# Fitting a nanobody to the helices of a carrier domain

How does a binder grip a surface that mixes greasy side chains with exposed polar groups? The target, a carrier domain-containing protein from Amycolatopsis (possibly one domain of it), poses this problem across its helices and adjoining loops. Covering nonpolar surface is generally favorable, but polar atoms that lose their water need new partners.

Target sequence: MSHGEHAPADRQDLDGLVIGIWRDVLSGPVGPDDDFFALGGDSIKAGQIVARLRKQARTGLSLAEFLAEVSTPRELAALVRARAV

Starting nanobody: QVQLQESGGGLVQAGGSLRLSCAASGSGFVVLNMGWYRQAPGKEREFVAGIDIRGNIDYADSVKGRFTISRDNAKNTVYLQMNSLKPEDTAVYYCAVLRIDYDEDTGTVYPEETYWGQGTQVTVSS

Computed backbone of the complex, before any changes:
């Protein structure tokens, strides 16, 4: 969420969590369809994102999966959801 | 630690086909790039084909249209399908793997390194 801990009656959604992590690690604005490498991402920042997301979303996401499959926050959220099944 | 297992070489007639494979085994790493180099006797080792973790491919001009590289990320394995082989393709073929090590718990990523296979002989008879 851009400014609240939780939206009223809102589900704290995974998309918001992912975007927040990207903003912190990349130190700048991040939209749901922005490209990781175009935003200045690299393998070091990918490692930081994966480690945070594994902890905060309790996902088994790997750095390999991130580097191979993820370009945008929306794609990362979708990948995490697919693993939660 | 990374171990590379190469296979698929041998003797074939000109115009024939071979498929090379190379698997990187172990844990605690990501393979960024995988590829093949070759070295004929008395010549320098030369690039043949490479593929990155997202599937972007590069070929040496001498093999374009005849060789196809692919990878299976789940198995950390790269394949080189070699068709329309020529005597000039005779060489030892080396798998090359560019990898990074990382600590999944801390998110620490270490500098990338290239690992080389032992090589597999490909001989194309006329």
């Amino acid at each position: 969420m851009s400014h609240g801990e939780h939206a009223p009656a809102d589900r704290q959604d995974l998309d918001g969590l992912v975007i927040g992590i990207w903003r912190d690690v990349l130190s700048g604005p991040v939209g749901p369809d922005d490209d990781f490498f175009a935003l200045g991402g690299d393998s070091i920042k990918a490692g930081q994102i994966v480690a945070r997301l594994r902890k905060q979303a309790r996902t088994g996401l790997s750095l390999a999966e991130f580097l191979a499959e993820v370009s945008t926050p929306r794609e990362l959220a979708a990948l995490v959801r697919a693993r939660a099944v | 630690q990374v171990q590379l297992q190469e296979s698929g070489g041998g003797l074939v007639q000109a115009g024939g086909s071979l498929r090379l494979s190379c698997a990187a085994s172990g844990s605690g790493f990501v393979v960024l790039n995988m590829g093949w180099y070759r070295q004929a006797p008395g010549k320098e080792r030369e690039f043949v084909a490479g593929i990155d973790i997202r599937g972007n491919i590069d070929y040496a001009d001498s093999v374009k249209g005849r060789f196809t590289i692919s990878r299976d990320n789940a198995k950390n394995t790269v394949y080189l399908q070699m068709n329309s082989l020529k005597p000039e393709d005779t060489a030892v073929y080396y798998c090359a793997v560019l990898r990074i090590d990382y600590d999944e718990d801390t998110g620490t990523v270490y500098p990338e390194e290239t690992y080389w296979g032992q090589g597999t002989q490909v001989t194309v008879s006329s």

Every structure and verdict on binding here comes from computation, with nothing measured. Residues are numbered sequentially along each chain, without an antibody numbering scheme. Each step makes replacements in the binder and is compared with the incumbent, the best design so far.

## 1. What does I53D do in CDR2?

The binder's Ile53 rests against the target's Leu67 and Ala68. With aspartate there, the design is predicted to bind far more weakly and is set aside. No reliable pose emerges. A short, charged side chain probably pays to shed water beside these nonpolar residues and gains little in return.

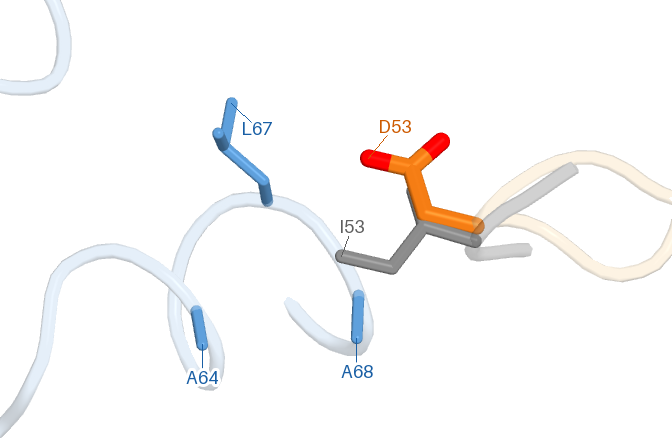
I53D, overlaid on the earlier pose near target Ala64, Leu67 and Ala68, with the old side chain gray, the new one orange and the target's residues blue. Here and below, any dashes link polar atoms that lie close in one sampled model; the text counts only contacts that most of the models share.

## 2. How do I53F, R54V and T106N fare together?

Next to Ile53, the binder's Arg54 hydrogen-bonds to the target's Ser71 and the backbone of Leu67 and Val70, and lies against Ala68. Thr106 in CDR3 grazes target Ala51. The trio ranks far worse, and its placement is uncertain. Valine cannot make arginine's side-chain hydrogen bonds, a plausible cost, though no single replacement can be blamed.

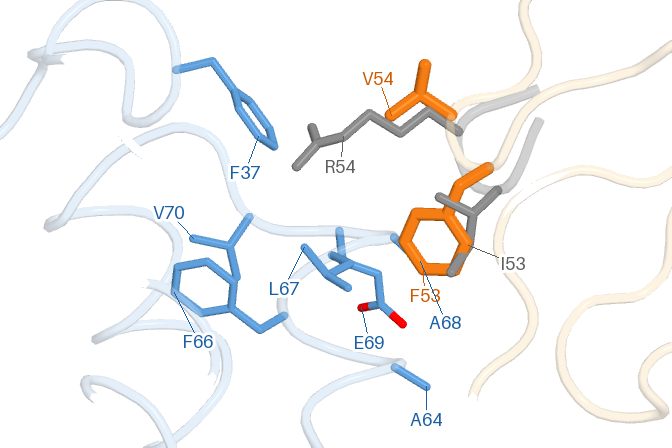
R54V and I53F, overlaid on the earlier pose near target Phe66, Leu67, Ala68 and Val70.

## 3. What follows from I53L, R54E and E104A?

This step alters the same CDR2 pair, along with Glu104 in CDR3, which packs against the target's own Arg54 and forms a salt bridge with it. The combination is expected to reduce affinity greatly and yields no dependable pose. Glutamate at binder position 54 cannot donate hydrogen bonds to backbone oxygens, and alanine cannot form a salt bridge. Either loss might matter.

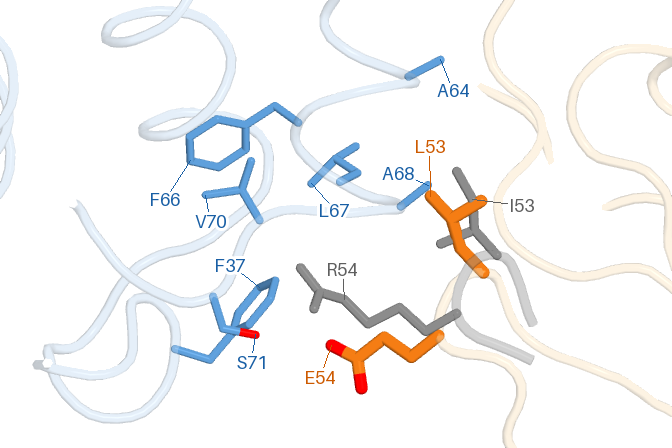
R54E and I53L, overlaid on the earlier pose near target Leu67, Ala68, Val70 and Ser71.

## 4. What does Y102N do in CDR3?

The binder's Tyr102 leans on the target's Leu63. The asparagine variant is expected to be a much weaker binder, and the model cannot place it with confidence. A small polar amide is probably a poor substitute for a broad ring against leucine.

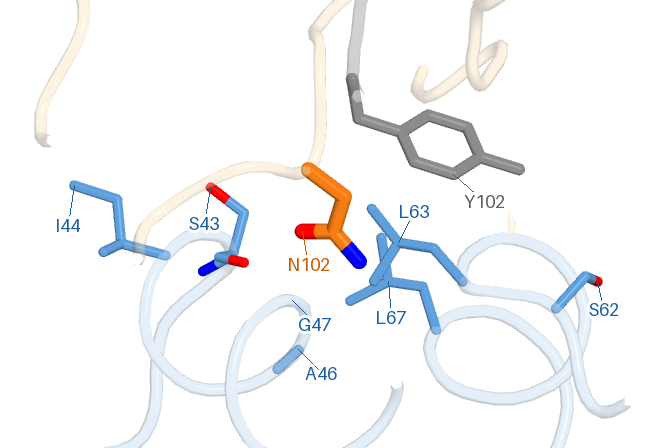
Y102N, overlaid on the earlier pose near target Gly47, Ser62 and Leu63.

## 5. How does I53V compare?

Valine keeps the branching of Ile53, which touches target Leu67 and Ala68, but is one carbon shorter. This replacement is predicted to diminish binding, though less than aspartate does. No trustworthy pose is available, but the result suggests that reach matters here as well as nonpolar character.

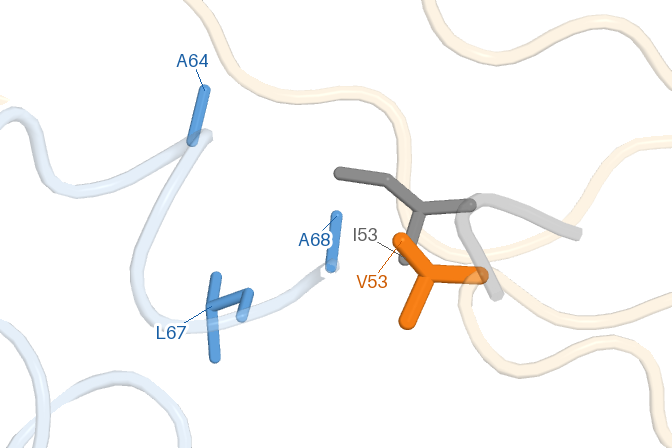
I53V with target Ala64, Leu67 and Ala68.

## 6. What does V30M do in CDR1?

The binder's Val30 sits against the target's Leu63 and Ala64. Methionine ranks worse, so the starting design remains the incumbent. The new contacts are uncertain. Both side chains are nonpolar, so the longer, more flexible one may simply fit less neatly.

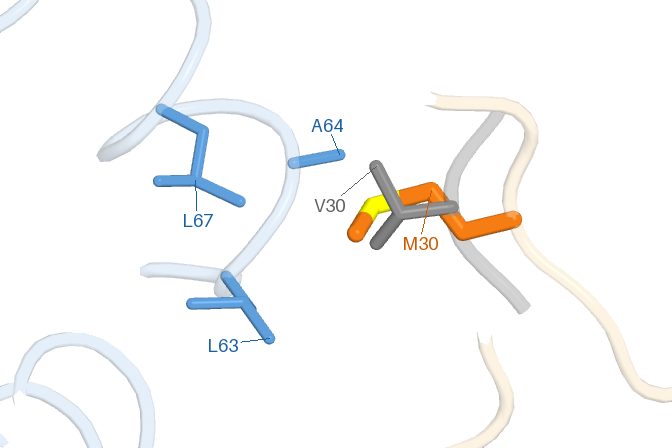
V30M with target Leu63, Ala64 and Leu67.

## 7. What comes of V30T, Y102A and G107E?

The binder's Val30 and Tyr102 both touch target Leu63, while Gly107 in CDR3 skims target Ile44, Gly47, Gln48 and Ala51. The variant is predicted to bind more weakly and lacks a convincing pose. Threonine adds polarity, alanine removes a ring, and glutamate puts bulk and charge near a helix. Their effects cannot be separated.

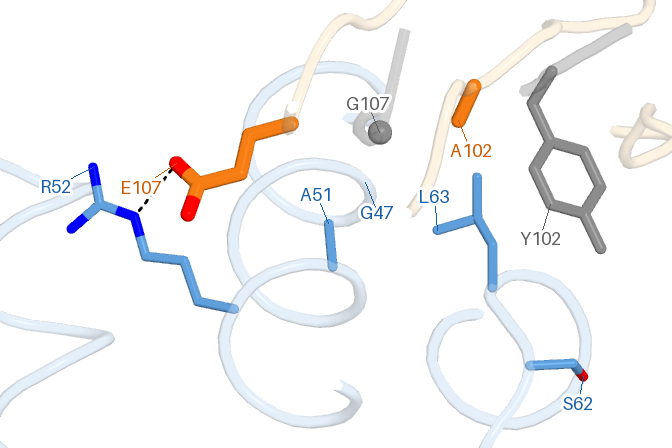
G107E and Y102A with target Gly47, Ala51, Ser62 and Leu63.

## 8. What happens with I53W?

Here the largest side chain takes over from Ile53 against target Leu67 and Ala68. It is expected to reduce affinity sharply, and no clear pose results. With aspartate and valine also ranking below isoleucine, the likely lesson is that this spot needs a nonpolar group of a particular size and shape.

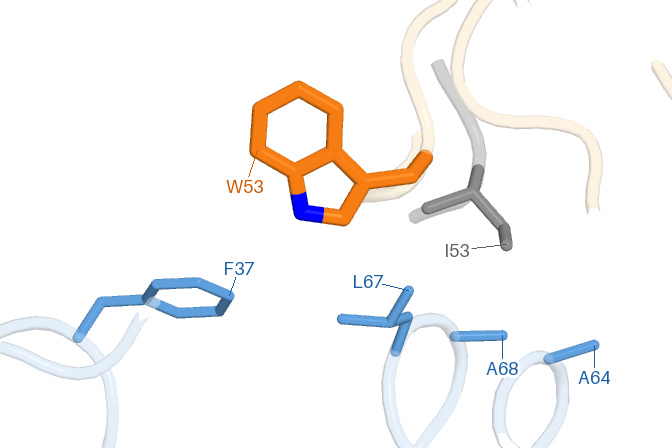
I53W, overlaid on the earlier pose near target Phe37, Ala64, Leu67 and Ala68.

## 9. How do Y102L, D105K and G107T fare?

All three lie in CDR3, where Tyr102 touches target Leu63, and Asp105 and Gly107 both brush target Ala51. The design is expected to be a weaker binder and is dropped.

Neither Leu102 nor Lys105 holds a steady contact, while Thr107 settles against Ala51. Target Ser43 gains the binder's Ile100 as a neighbor and loses its Val109. These new contacts may not repay the loss at Leu63, although no replacement is isolated.

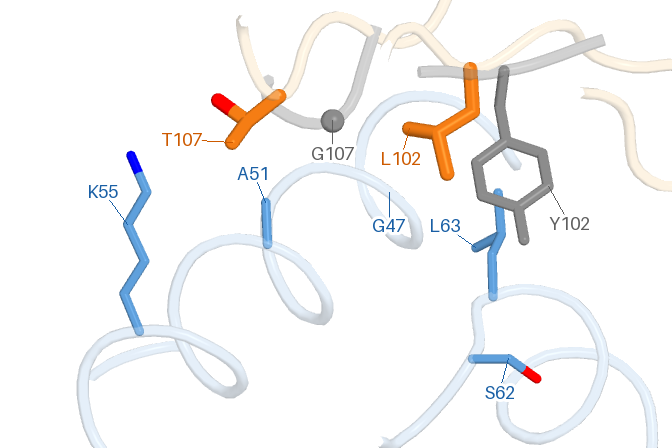
G107T and Y102L with target Gly47, Ala51, Ser62 and Leu63.

## 10. What does Y102W do?

Tyr102, whose one steady partner is target Leu63, gives way to a double ring. The design is predicted to bind more tightly and becomes the incumbent.

Trp102 keeps Leu63 and adds the target's Gly47, Val50 and Ser62, while the binder's Ile53 picks up target Ala64. Glycine's lack of a side chain leaves room on a helix surface, and the broad indole ring probably fills it. That would also fit the poorer showing of the designs with asparagine, alanine or leucine here.

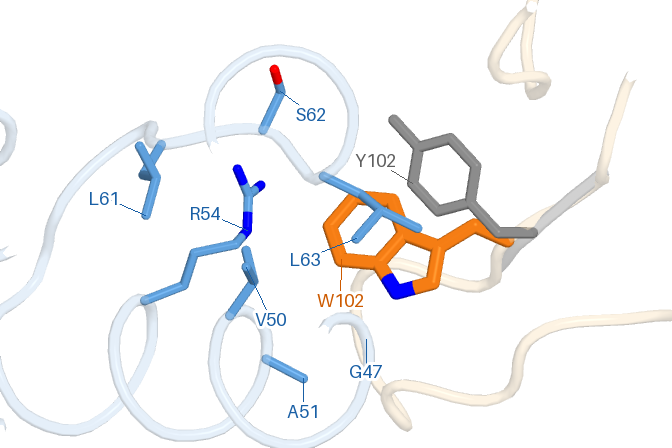
Y102W with target Gly47, Val50, Ser62 and Leu63.

## 11. What is the effect of G107D?

The binder's Gly107 lies lightly over target Ile44, Gly47, Gln48 and Ala51. Aspartate is predicted to diminish binding relative to the Trp102 incumbent, so glycine stays.

Asp107 presses on Ala51, and target Ser43 gains packing from the binder's Ile100 and a hydrogen bond from its Glu112. However, the binder's Trp102 loses Gly47, Ile53 loses Ala64, and Glu104 stops packing against target Arg54. A side chain here may nudge the loop out of place, consistent with the earlier glutamate and threonine designs.

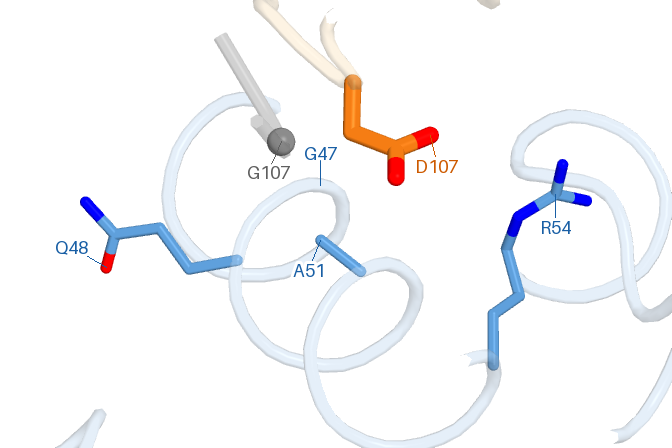
G107D with target Gly47, Gln48, Ala51 and Arg54.

## 12. What does R54F do on its own?

The binder's Arg54 covers target Ala68 and hydrogen-bonds to Ser71 and the backbone of Leu67 and Val70. Phenylalanine ranks far worse, with no credible pose. Its ring offers bulk but no hydrogen-bond donors, a lack shared by the valine and glutamate tried here. Arginine's polar tip probably anchors CDR2 where the target helix ends.

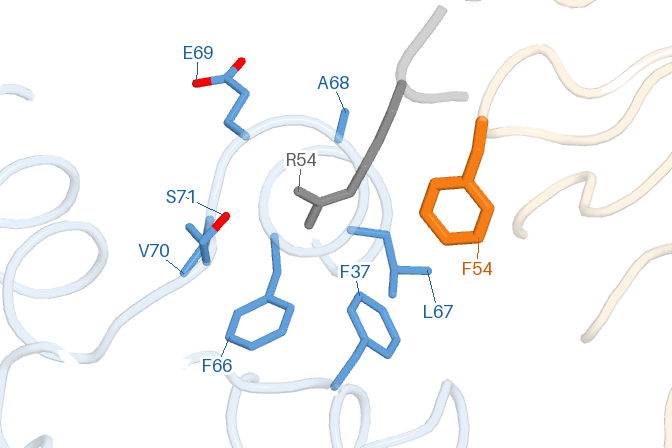
R54F with target Leu67, Ala68, Val70 and Ser71.

## 13. How does T106I fare?

The binder's Thr106 makes only glancing contact with target Ala51. The isoleucine variant is expected to be a far weaker binder, and its position on the target is unresolved. So slight a contact does not explain the result. Threonine's hydroxyl might help shape the loop, but that is conjecture.

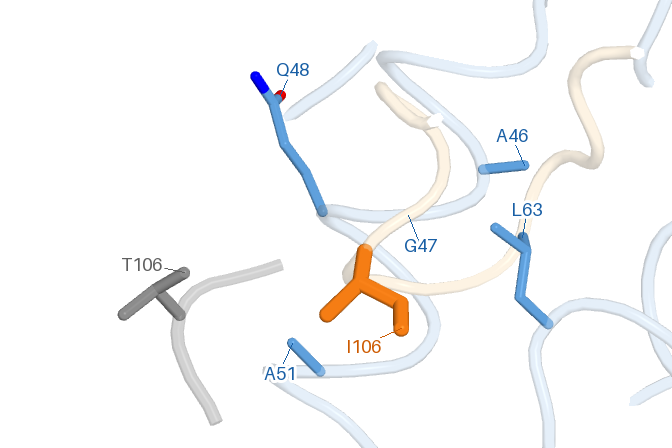
T106I, overlaid on the earlier pose near target Gly47, Gln48 and Ala51.

## 14. What follows from L98K, D101R and E104Q?

In CDR3, Leu98 and Asp101 have no steady target partners, while Glu104 forms the salt bridge to target Arg54. Together the replacements are expected to enhance affinity, and all three join Trp102 in the new incumbent.

Lys98 and Arg101 make no lasting contact either. Gln104 packs against target Arg54 and hydrogen-bonds to it, so the salt bridge appears dispensable. Trp102 gains target Ala51 and a hydrogen bond to the Gly47 backbone, while the binder's Val109 loses Ser43. The loop may seat its tryptophan better, but no one replacement can take the credit.

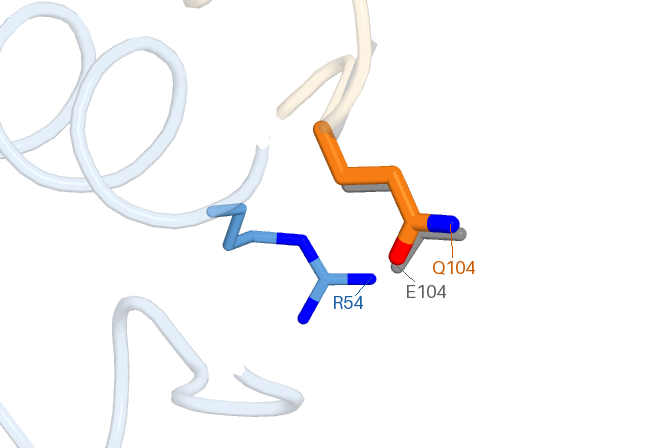
E104Q with target Arg54.

## 15. What comes of V30I, R54G and W102K?

This step involves all three CDRs. The binder's Val30 touches target Leu63 and Ala64, its Arg54 bonds to Leu67, Val70 and Ser71, and Trp102 spans the surface from Gly47 to Leu63. Much weaker binding is predicted, with no settled pose, and the incumbent stands. Losing both the arginine's hydrogen bonds and the indole's packing is the likely cause, and the effect of Ile30 cannot be read separately.

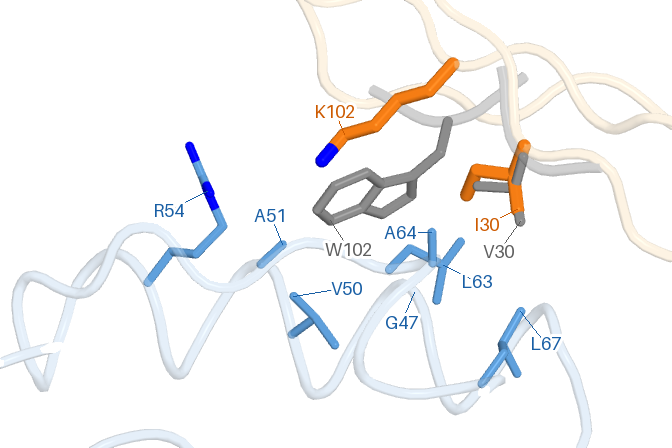
W102K and V30I, overlaid on the earlier pose near target Gly47, Val50, Leu63 and Ala64.

## 16. What does R99G do?

The binder's Arg99, early in CDR3, has no steady contact with the target. Glycine is predicted to boost binding and is carried forward. Gly99 makes no steady contact either, so the contacts leave the gain unexplained. Glycine may let the loop bend more comfortably, or removing a charge between Lys98 and Arg101 may ease repulsion.

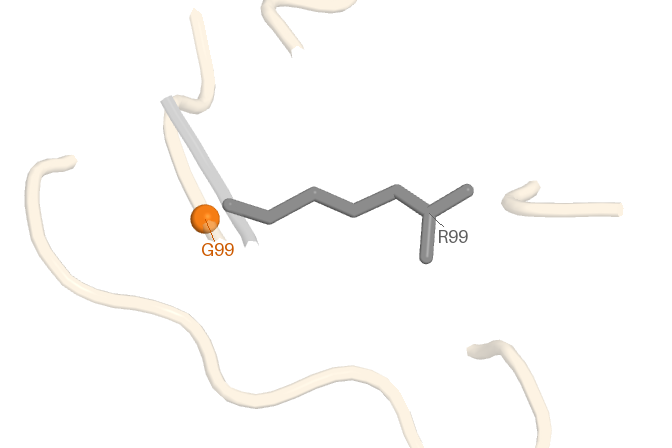
R99G, with no target residue close enough to be drawn.

## 17. How do I53N, I100R and W102V fare?

The binder's Ile53 now lies against target Ala64, Leu67 and Ala68, Ile100 grazes Ser43 and Leu63, and Trp102 covers its patch around Gly47 and Val50. The variant ranks far worse, cannot be placed reliably and is discarded. A polar residue at 53 and a small one at 102 echo earlier setbacks, though the new charge at 100 could also contribute.

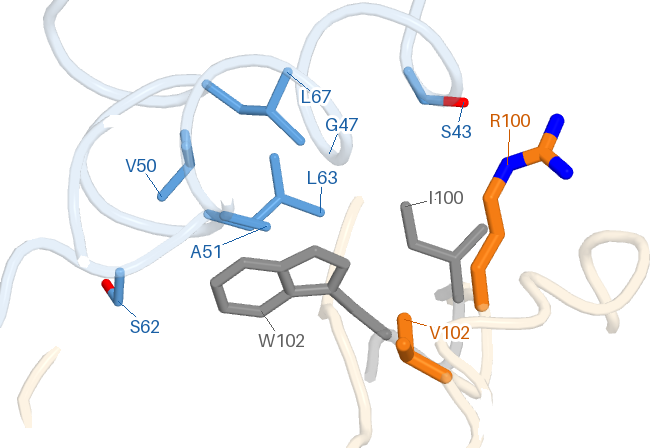
W102V and I100R, overlaid on the earlier pose near target Ser43, Gly47, Val50 and Leu63.

## What does this target want from a binder?

The best design is the incumbent from step 16, carrying L98K, R99G, D101R, Y102W and E104Q. It is predicted to bind far more tightly than the starting nanobody, with a confidently modelled interface.

Final sequence: QVQLQESGGGLVQAGGSLRLSCAASGSGFVVLNMGWYRQAPGKEREFVAGIDIRGNIDYADSVKGRFTISRDNAKNTVYLQMNSLKPEDTAVYYCAVKGIRWDQDTGTVYPEETYWGQGTQVTVSS

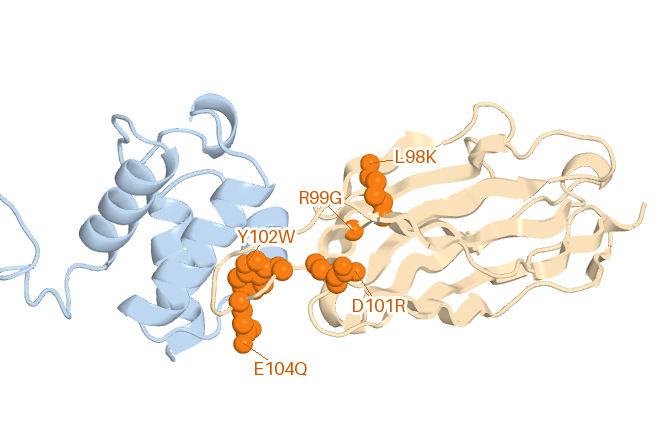
The whole final complex, with the target pale blue, the binder pale orange and the side chains that differ from the start as orange spheres.

The predictions favor a broad aromatic at binder position 102, where tryptophan covers the target's Gly47, Val50, Ala51, Arg54, Ser62 and Leu63 and hydrogen-bonds to the Gly47 backbone. They favor compact nonpolar residues nearby, with Val30 on target Leu63 and Ala64, and Ile53 on Ala64, Leu67 and Ala68. The binder's Val109 rests on target Ile44, though no step tests it.

For the polar contacts, they favor arginine at binder position 54, bonding to target Ser71 and the backbone of Leu67 and Val70. Glutamine at 104 can partner the target's Arg54, at least alongside Lys98 and Arg101. Glycine is preferred at 99, for reasons the contacts do not reveal.

The predictions argue against adding charge or changing size at 53, removing the hydrogen-bond donors at 54, lengthening the side chain at 30 or shrinking the one at 102. They also favor keeping Thr106 and Gly107, since residues that scarcely meet the target can still matter.